# Substitutions in a minibinder against a YjjG-family nucleotidase

The site posed a problem of mixed chemistry: small hydrophobic patches lay among acidic side chains and exposed backbone groups, so a binder had to cover nonpolar surface without stranding the polar groups beside it. The target was a noncanonical pyrimidine nucleotidase of the YjjG family from Caldithrix sp., possibly a single domain of it, and the binder was a helical protein of 84 residues.

Target sequence: MSLKDIKTIFFDLDNTLFDHMRAEQTTLKLLLDSRPELFARVNRADFLQTYDKNNTMLWRRMAKGEVSPAELRVLRFKMTFEALNLTPVDYAIFSAKYLEIYLEQTFIVANAVEMLDYLKPKYSLGILSNGFPNVQESKLSRLNMQSYFAYKIYSEDVGVAKPYPGIFSEAANKSRSKPFETIYIGDSYENDIVGAKNFGWQAIFFNPKKTSGNNSLADFEISDLIELNSLF

Starting binder: SFFRFFLEELRKLSPEELKEIIEILKEIAKEKYEKAKNSPGGDPEYVARYYEKFYEFLKEMAEKFSKNKASKKRLIAVIILVLF

Co-folded model of the target and the binder:
Amino acid sequence: MSLKDIKTIFFDLDNTLFDHMRAEQTTLKLLLDSRPELFARVNRADFLQTYDKNNTMLWRRMAKGEVSPAELRVLRFKMTFEALNLTPVDYAIFSAKYLEIYLEQTFIVANAVEMLDYLKPKYSLGILSNGFPNVQESKLSRLNMQSYFAYKIYSEDVGVAKPYPGIFSEAANKSRSKPFETIYIGDSYENDIVGAKNFGWQAIFFNPKKTSGNNSLADFEISDLIELNSLF
Amino acid sequence: SFFRFFLEELRKLSPEELKEIIEILKEIAKEKYEKAKNSPGGDPEYVARYYEKFYEFLKEMAEKFSKNKASKKRLIAVIILVLF
């Protein structure tokens, strides 16, 4: 497919423009450092590995509607503490402290600003993200990215999430662009690429870790956002 | 940042006002659950289950807070966990 007809480019936010992985890792480090009495005898690598296992499993359950975000945020710490026989804490308060630190993080995915600067004068840009408007707007504000995007679509405003067509339909309606004029860029094959392609958009899979798998639906795959400056 | 502003505003509220916010959030989750359950298009079952879990979480927390005096810090934490 040719990109010559594209007028509107939608981006995922987390791990596409905002470096969520680095923000989370930094937050966990600061959180553990803030409570040395709880973690003095715990191998930090063991904590992080156990947390990641629990967090990954809970995200899969949340994607199926089996657990809420609030439950996930509490349970990932509770399960990690229990698995490591750590002294219990108030997991709601502990999780809120995690969020307080996390929401201060300002890590930008490599080359995102240079890429956005290149695309902004040529295309209408939008955000299409699973999440809450207040959380995702806070990220854009902290990154000084709000002014790049004419359209901002969040699953909790719409009442439907990626990969389902309703959120893409809302984005198409707000941008007034036709499927052949629209491309989606995201880092999740299942939510971003399958979702966009099933709706009839073009899609670019952002795969910086170069994970292998069935990626046949994507129109393009990139590992660095600066590659968009060559494609467009 | 909006989060810092929001957190500071919550810290100004009384425990009773914070409990009232939790009740409002619970009712909003219930309304979104009912709306999603009956919504045409998309995947209404997924969205309905998503909001049902928020409602169940908030209901459980509200019941705990009615049985025990909850610290202001814990009330704020529950609100933060639901909204962020």
């Amino acid at each position: 497919m040719s990109l010559k007809d594209i007028k509107t480019i939608f981006f995922d936010l987390d791990n596409t423009l905002f470096d969520h992985m680095r923000a989370e890792q930094t937050t966990l480090k600061l959180l553990l450092d803030s409570r040395p009495e709880l973690f003095a005898r715990v191998n930090r690598a063991d904590f992080l590995q156990t947390y990641d296992k629990n967090n990954t499993m809970l995200w899969r359950r949340m994607a199926k509607g089996e657990v809420s975000p609030a439950e996930l945020r509490v349970l990932r710490f509770k399960m990690t503490f229990e698995a490591l026989n750590l002294t219990p804490v108030d997991y709601a308060i502990f999780s809120a402290k995690y969020l307080e630190i996390y929401l201060e993080q300002t890590f930008i995915v490599a080359n995102a600003v240079e890429m956005l600067d290149y695309l902004k004068p040529k295309y209408s840009l939008g955000i299409l993200s699973n999440g809450f408007p207040n959380v995702q707007e806070s990220k854009l504000s902290r990154l000084n990215m709000q002014s790049y995007f004419a359209y901002k679509i969040y699953s909790e405003d719409v009442g439907v999430a990626k990969p389902y067509p309703g959120i893409f339909s809302e984005a198409a309606n707000k941008s007034r662009s036709k499927p052949f004029e629209t491309i989606y860029i995201g880092d999740s094959y299942e939510n971003d690429i399958v979702g966009a392609k099933n709706f009839g958009w073009q899609a670019i899979f952002f795969n910086p870790k170069k994970t292998s798998g069935n990626n046949s639906l994507a129109d393009f795959e990139i590992s660095d956002l600066i590659e968009l400056n060559s494609l467009f | 940042s909006f989060f810092r502003f929001f957190l500071e505003e919550l810290r100004k509220l009384s425990p009773e006002e914070l409990k009232e916010i939790i009740e409002i959030l619970k009712e909003i989750a219930k309304e979104k659950y009912e709306k999603a359950k009956n919504s045409p298009g998309g995947d209404p079952e997924y969205v309905a289950r998503y909001y049902e879990k928020f409602y169940e979480f908030l209901k459980e927390m509200a019941e705990k807070f009615s049985k025990n005096k909850a610290s202001k810090k814990r009330l704020i934490a529950v609100i933060i966990l639901v909204l962020f």

All structures and binding outcomes here were computed, and none came from an assay. A script chose the substitutions, and each mutant was compared with its parent, the best design up to that point.

In the starting model, binder helix 1 lay against the target's E100, L103 and E104. Helix 3 followed the target from A63 to E71 and also reached E156 and G159. Helix 4 and the binder's tail met the target between D90 and L99, with backbone hydrogen bonds to target R73 and N134.

## E9K+Y50S+K53R+R74A

There was reason to expect that E9K+Y50S+K53R+R74A made binding stronger, and this mutant became the parent. On helix 3, R53 kept the lysine's packing against target E66, V67 and S68, and added a salt bridge to E71 and a hydrogen bond to the E66 backbone. Arginine's broad guanidinium group is well suited to serving such partners at once.

S50 gave up the tyrosine's packing against target P69 and its hydrogen bond to E156. On helix 4, A74 stayed against target I93 but lost the salt bridge to D90, while position 9 on helix 1 remained off the interface. Binder R4 and F84 also lost some packing. R53 was a plausible source of the gain, though this mutant did not isolate it.

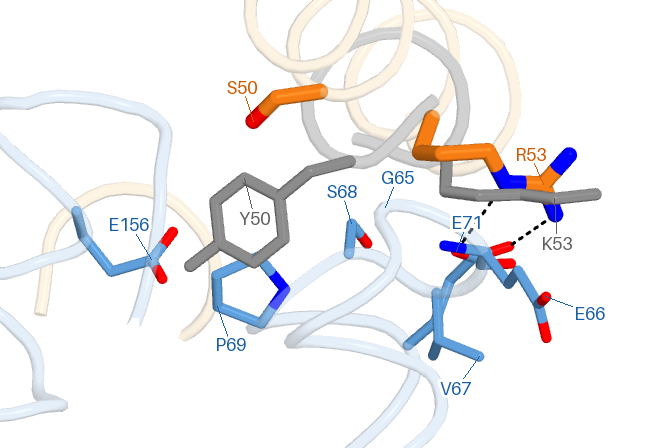
K53R and Y50S near target E66, P69, E71 and E156, with old side chains in gray, new ones in orange and target residues in blue. Throughout, dashed lines are the polar contacts of just the one model drawn; a bond that most other predictions lack is treated as absent in the text.

## V47Y+L81W

The V47Y+L81W change was predicted to hurt binding severely. In the parent, L81 on helix 4 nestled among target A70, R73, A92 and S95, while V47 on helix 3 only grazed target G159. The mutant could not be placed reliably on the target. Tryptophan may have been too large for the leucine's niche, but both substitutions added bulk.

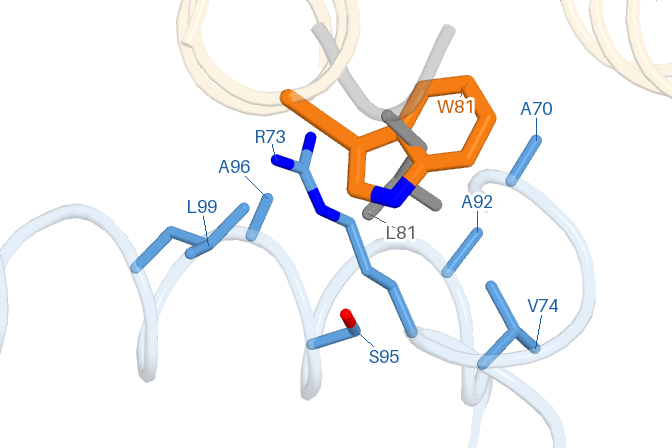
L81W among target A70, R73, A92 and S95.

## R53K+K73P

According to the prediction, R53K+K73P bound worse than the parent. Lysine at binder position 53 lost the salt bridge to target E71 and the hydrogen bond to the E66 backbone. Binder P73 touched target I93 as the lysine had, although proline can strain a helix and may have carried its own cost.

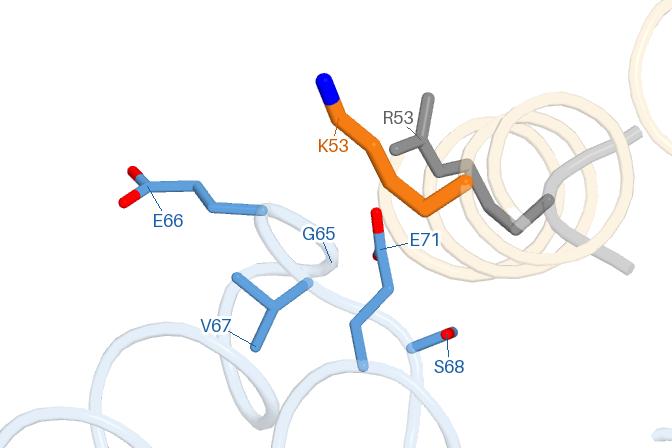
R53K beside target E66, V67, S68 and E71.

## R49Y+V82Y

R49Y+V82Y was expected to make binding much weaker. On helix 3, Y49 still lay against target G65 but lost the arginine's hydrogen bond to the target K64 backbone. On helix 4, V82 had brushed target A70, whereas Y82 found no lasting partner. These modest contact changes did not fully explain so large a drop.

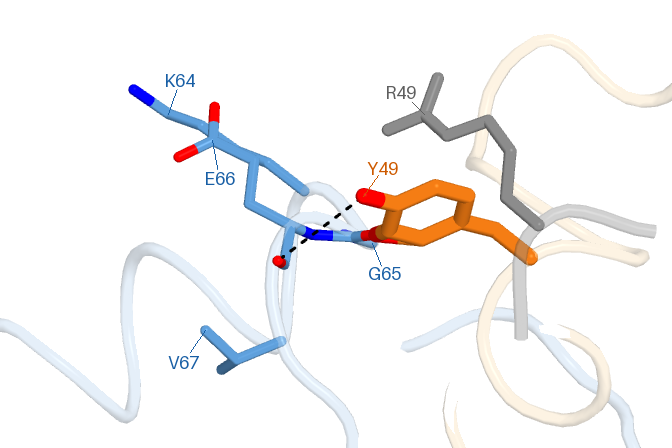
R49Y beside target K64, G65 and E66.

## R53K

The R53K change alone hurt predicted binding. Lysine retained only the contact with target S68, losing the links to E66, V67 and E71, and binder L81 also lost its packing against target A70. Since both side chains are positive, arginine's advantage probably came from its reach and hydrogen-bonding geometry.

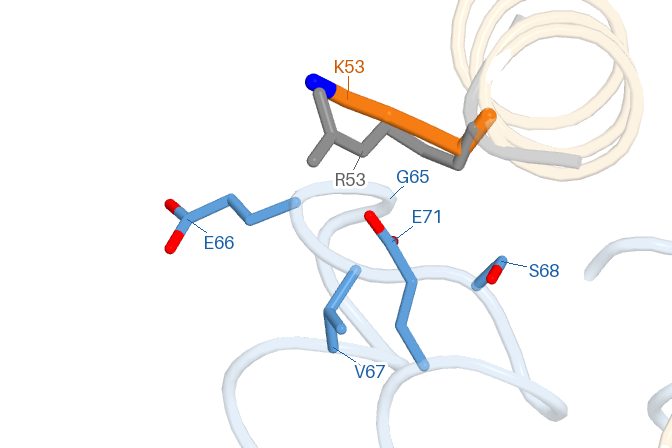
R53K alongside target G65 to S68 and E71.

## R11N+R49N+F57Q+L81V

In the prediction, R11N+R49N+F57Q+L81V bound far worse than the parent, and no dependable arrangement of the complex emerged. Binder R11 had formed a salt bridge with target E100, and R49 had bonded to the target K64 backbone; asparagine was probably too short for either role. F57 on helix 3 had covered target A70, E71 and V74. Glutamine there and valine at binder position 81 both offered less nonpolar surface, but the loss could not be pinned on any one substitution.

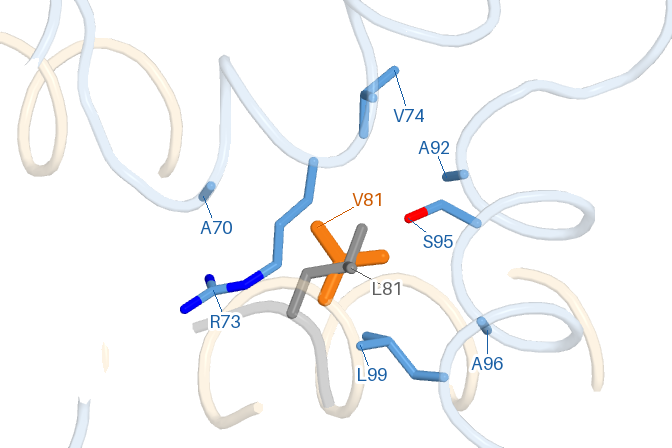
L81V among target A70, R73, A92 and S95.

## Y46M

There was reason to expect that Y46M made binding far weaker. Y46 on helix 3 had spanned two target segments, A63 to G65 and G159 to V160, and with methionine the binder had no reliable placement. This single substitution suggested that a flexible hydrophobic chain could not stand in for tyrosine's flat, hydroxyl-bearing ring.

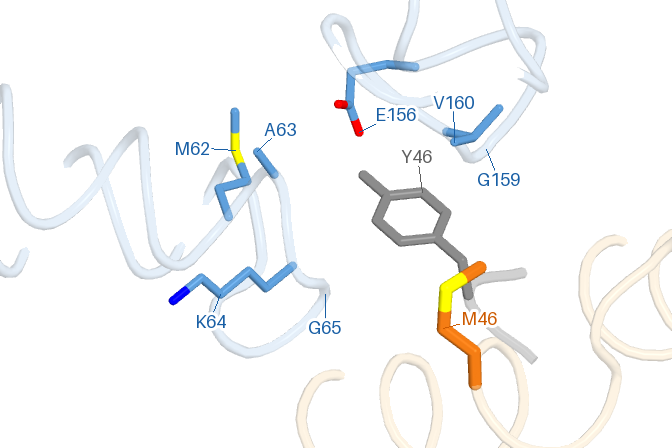
Y46M laid onto the parent's pose, near target A63, K64, G65, G159 and V160.

## R49Y+S50T+K64D+A74R

The R49Y+S50T+K64D+A74R change was computed to hurt binding. Binder R74 restored the salt bridge to target D90, but Y49 again lacked the hydrogen bond to the target K64 backbone. T50 made only glancing contacts, the binder's own position 64 stayed off the interface, and L81 lost its packing against target A70. The regained salt bridge evidently did not outweigh the other changes.

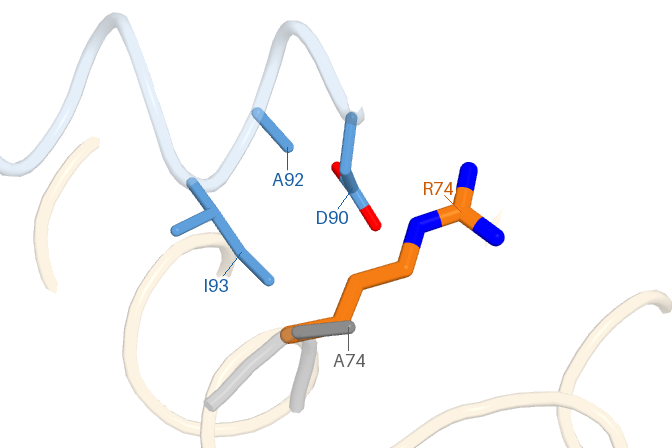
A74R near target D90, A92 and I93.

## Y46K+R53E

According to the prediction, Y46K+R53E bound far worse than the parent, and its position on the target was uncertain. It removed the binder's ring at 46 and put a negative charge where R53 had paired with target E71. Lost packing and charge repulsion were both likely contributors.

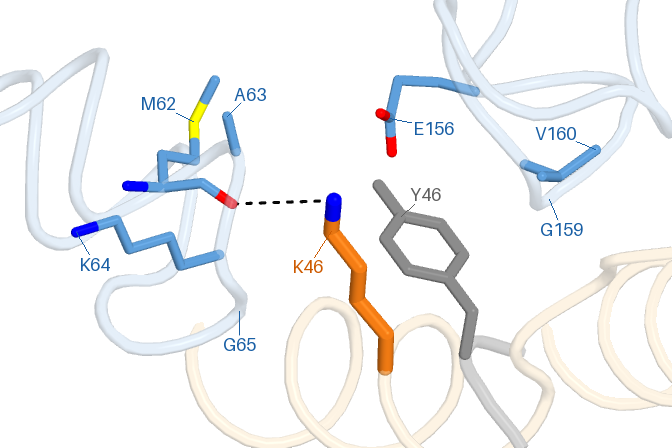
Y46K near target A63, G65, E156 and G159.

## F54A

F54A was expected to make binding stronger, and it was carried forward. On helix 3, F54 had rested against target S68 and P69, whereas alanine only skimmed S68. Elsewhere, binder F3 gained packing against target L99, and helix 2 engaged target D157 through a K32 salt bridge and K35 packing. Binder Y46 lost contact with target K64, and R53 with target S68. Removing the ring may have let the binder settle differently, which would mean that its contacts had cost more than they returned.

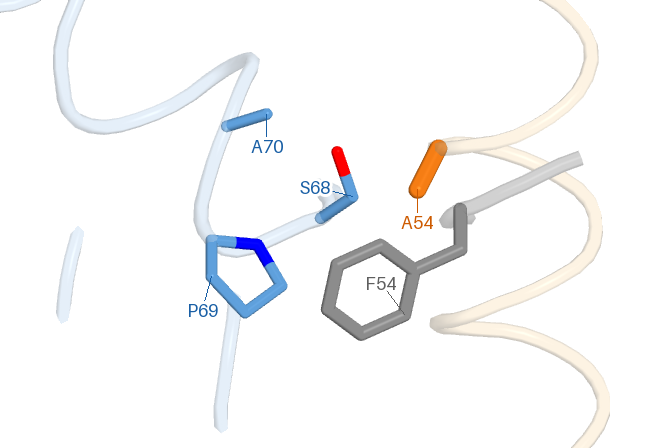
F54A beside target S68, P69 and A70.

## S1Q+V47I+S50L+F57L

The S1Q+V47I+S50L+F57L change badly hurt modelled binding. Binder I47 and L50 made firmer contact with target G159 and P69 respectively, while Q1 lost a faint contact with target E104. L57 only grazed target A70, where phenylalanine had covered A70, E71 and V74. Binder D43 also lost its packing against target G159, and Y46 against target E156. The missing ring, or added bulk displacing helix 3, could have been responsible.

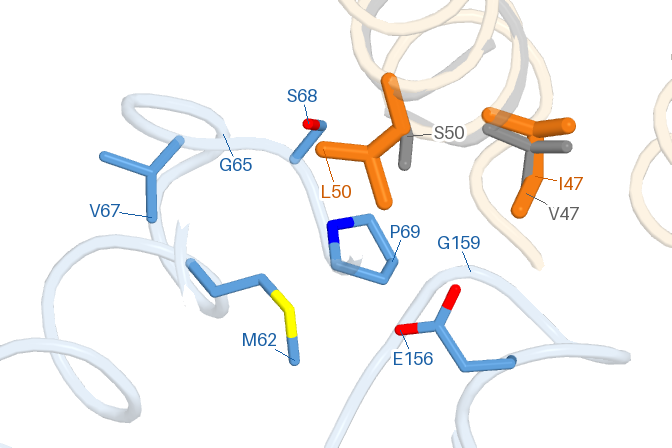
S50L and V47I near target S68, P69, E156 and G159.

## R4Q+V47F+R53F+L81A

R4Q+V47F+R53F+L81A was predicted to bind far worse than the parent. It removed the charges that had paired binder R4 with target E104 and R53 with target E71, cut back the well-packed L81, and enlarged the lightly engaged V47. No trustworthy structure emerged to tell these effects apart.

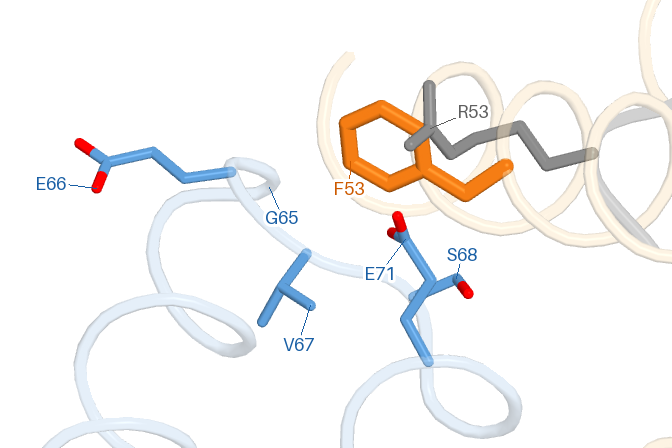
R53F beside target E66, V67 and E71.

## L81D+V82I

There was reason to expect that L81D+V82I made binding much weaker, and the mutant had no well-defined fit. Replacing V82, which lay against target A70, with isoleucine was conservative. Aspartate at binder position 81, however, brought a charge to the leucine's niche by target A70 and A92. Stripping water from a carboxylate is costly, so L81D was the likelier cause.

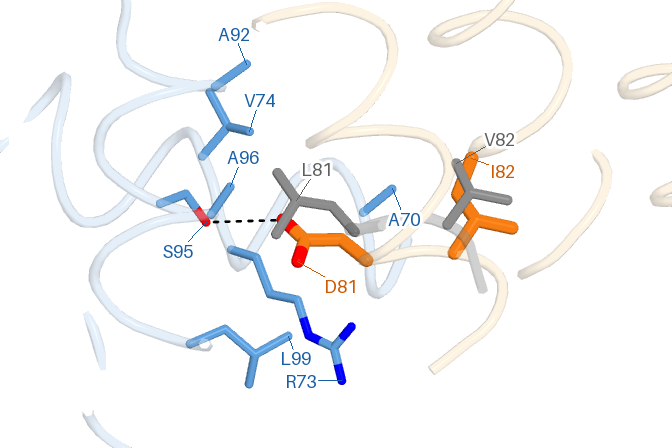
L81D and V82I near target A70, R73, A92 and S95.

## L7K+K32R+D43L+S71F

The L7K+K32R+D43L+S71F change was predicted to hurt binding greatly, leaving the binder's placement unresolved. In the parent, K32 had paired with target D157, and the loop residue D43 had touched target G159 and made a backbone hydrogen bond to V158. Binder L7 and S71 had only brushed target E100 and I93 respectively. Leucine might have altered the loop's shape, but the contacts did not identify a cause.

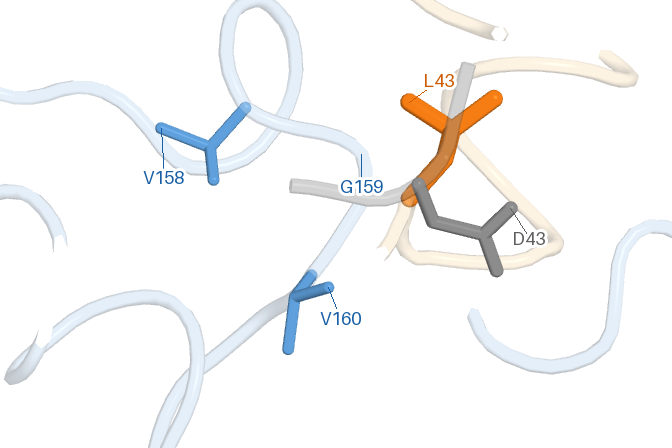
D43L laid onto the parent's pose, beside target V158, G159 and V160.

## K35F+Y46L+A74H+L81S

By the prediction, K35F+Y46L+A74H+L81S bound far worse than the parent and gave no credible complex. Binder K35 had formed a salt bridge with target D157, and Y46 had hydrogen-bonded to target E156 and the M62 backbone; their nonpolar replacements had no side-chain groups for those roles. H74 added bulk beside target I93, and S81 removed most of the leucine's packing surface. The result fitted the earlier losses at binder positions 46 and 81 without isolating either.

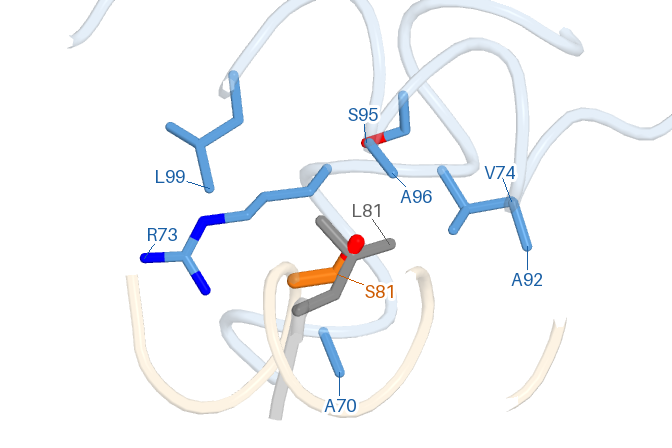
L81S among target A70, R73, A92 and S95.

## K73E+V82Q

K73E+V82Q was expected to make binding stronger, and this mutant became the parent. On helix 4, E73 kept the lysine's contact with target I93, while Q82 touched target A70 more lightly than valine had. Binder S39 and P40 lost contact with target E170, and D43 with target G159. The contacts did not explain the gain. Glutamate near the start of a helix can stabilize it, which was one possibility.

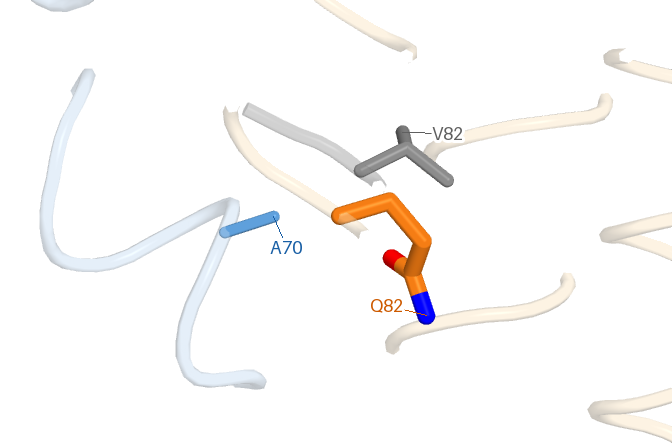
V82Q beside target A70.

## R4H+R53V

The R4H+R53V change sharply hurt predicted binding. Binder H4 held target E104 with a hydrogen bond in place of a salt bridge. V53 still touched target V67 and S68 but lost E66 and the salt bridge to E71. Giving up both ion pairs on this acidic surface was a likely reason.

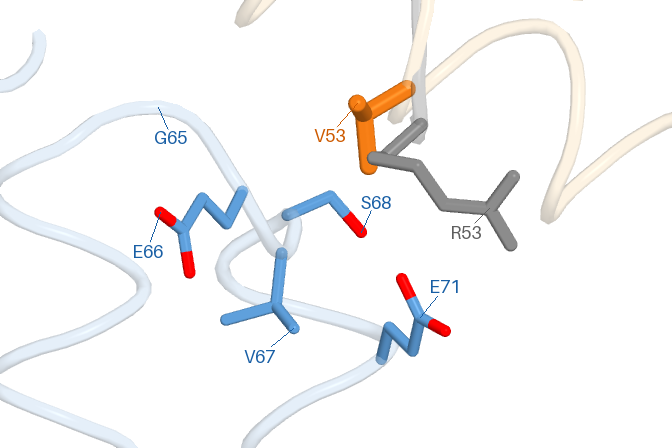
R53V beside target E66, V67, S68 and E71.

## The final design: E9K+Y50S+K53R+F54A+K73E+R74A+V82Q

The best design was the K73E+V82Q mutant, which inherited E9K+Y50S+K53R+R74A and F54A. It was predicted to bind far better than the starting binder, and its interface was modelled with confidence.

Final binder: SFFRFFLEKLRKLSPEELKEIIEILKEIAKEKYEKAKNSPGGDPEYVARSYERAYEFLKEMAEKFSKNKASKEALIAVIILQLF

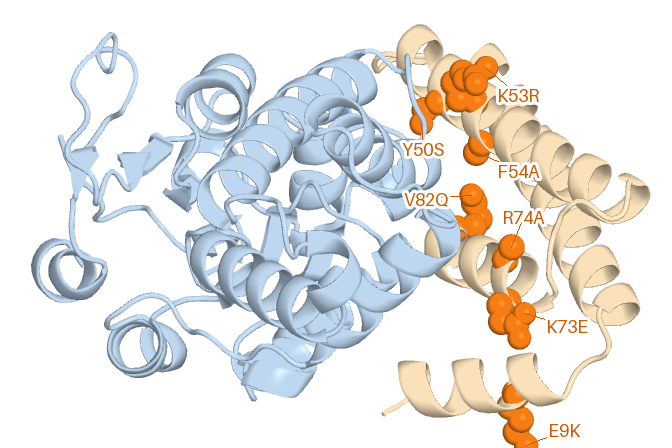
The whole final complex, with the target in pale blue, the binder in pale orange and the side chains that differ from the start as orange spheres.

## What the predictions favored

The clearest preferences, each supported by a single substitution, lay on binder helix 3. The predictions favored tyrosine over methionine at 46, against target A63 to G65; arginine over lysine at 53, reaching target E71; and alanine over phenylalanine at 54, facing target S68 and P69.

Combined substitutions gave less direct support to leucine at binder position 81 beside target R73, A92 and S95, phenylalanine at 57 over target A70 and V74, and a small residue at 50. They also favored arginines at binder positions 49 and 4, for the target's K64 backbone and E104 respectively. In the final model, binder K32 paired with target E156, and the backbone of the binder's C-terminal end still bonded to target R73 and N134.

The changes to avoid, on this evidence, were removing the binder's rings at 46 or 57, replacing R53, enlarging 47 or 50, and making 81 larger, smaller or charged. Overall, the predictions favored long positive side chains that reached the target's acids and backbone, closely fitted groups on its nonpolar patches, and little bulk opposite its S68 and P69.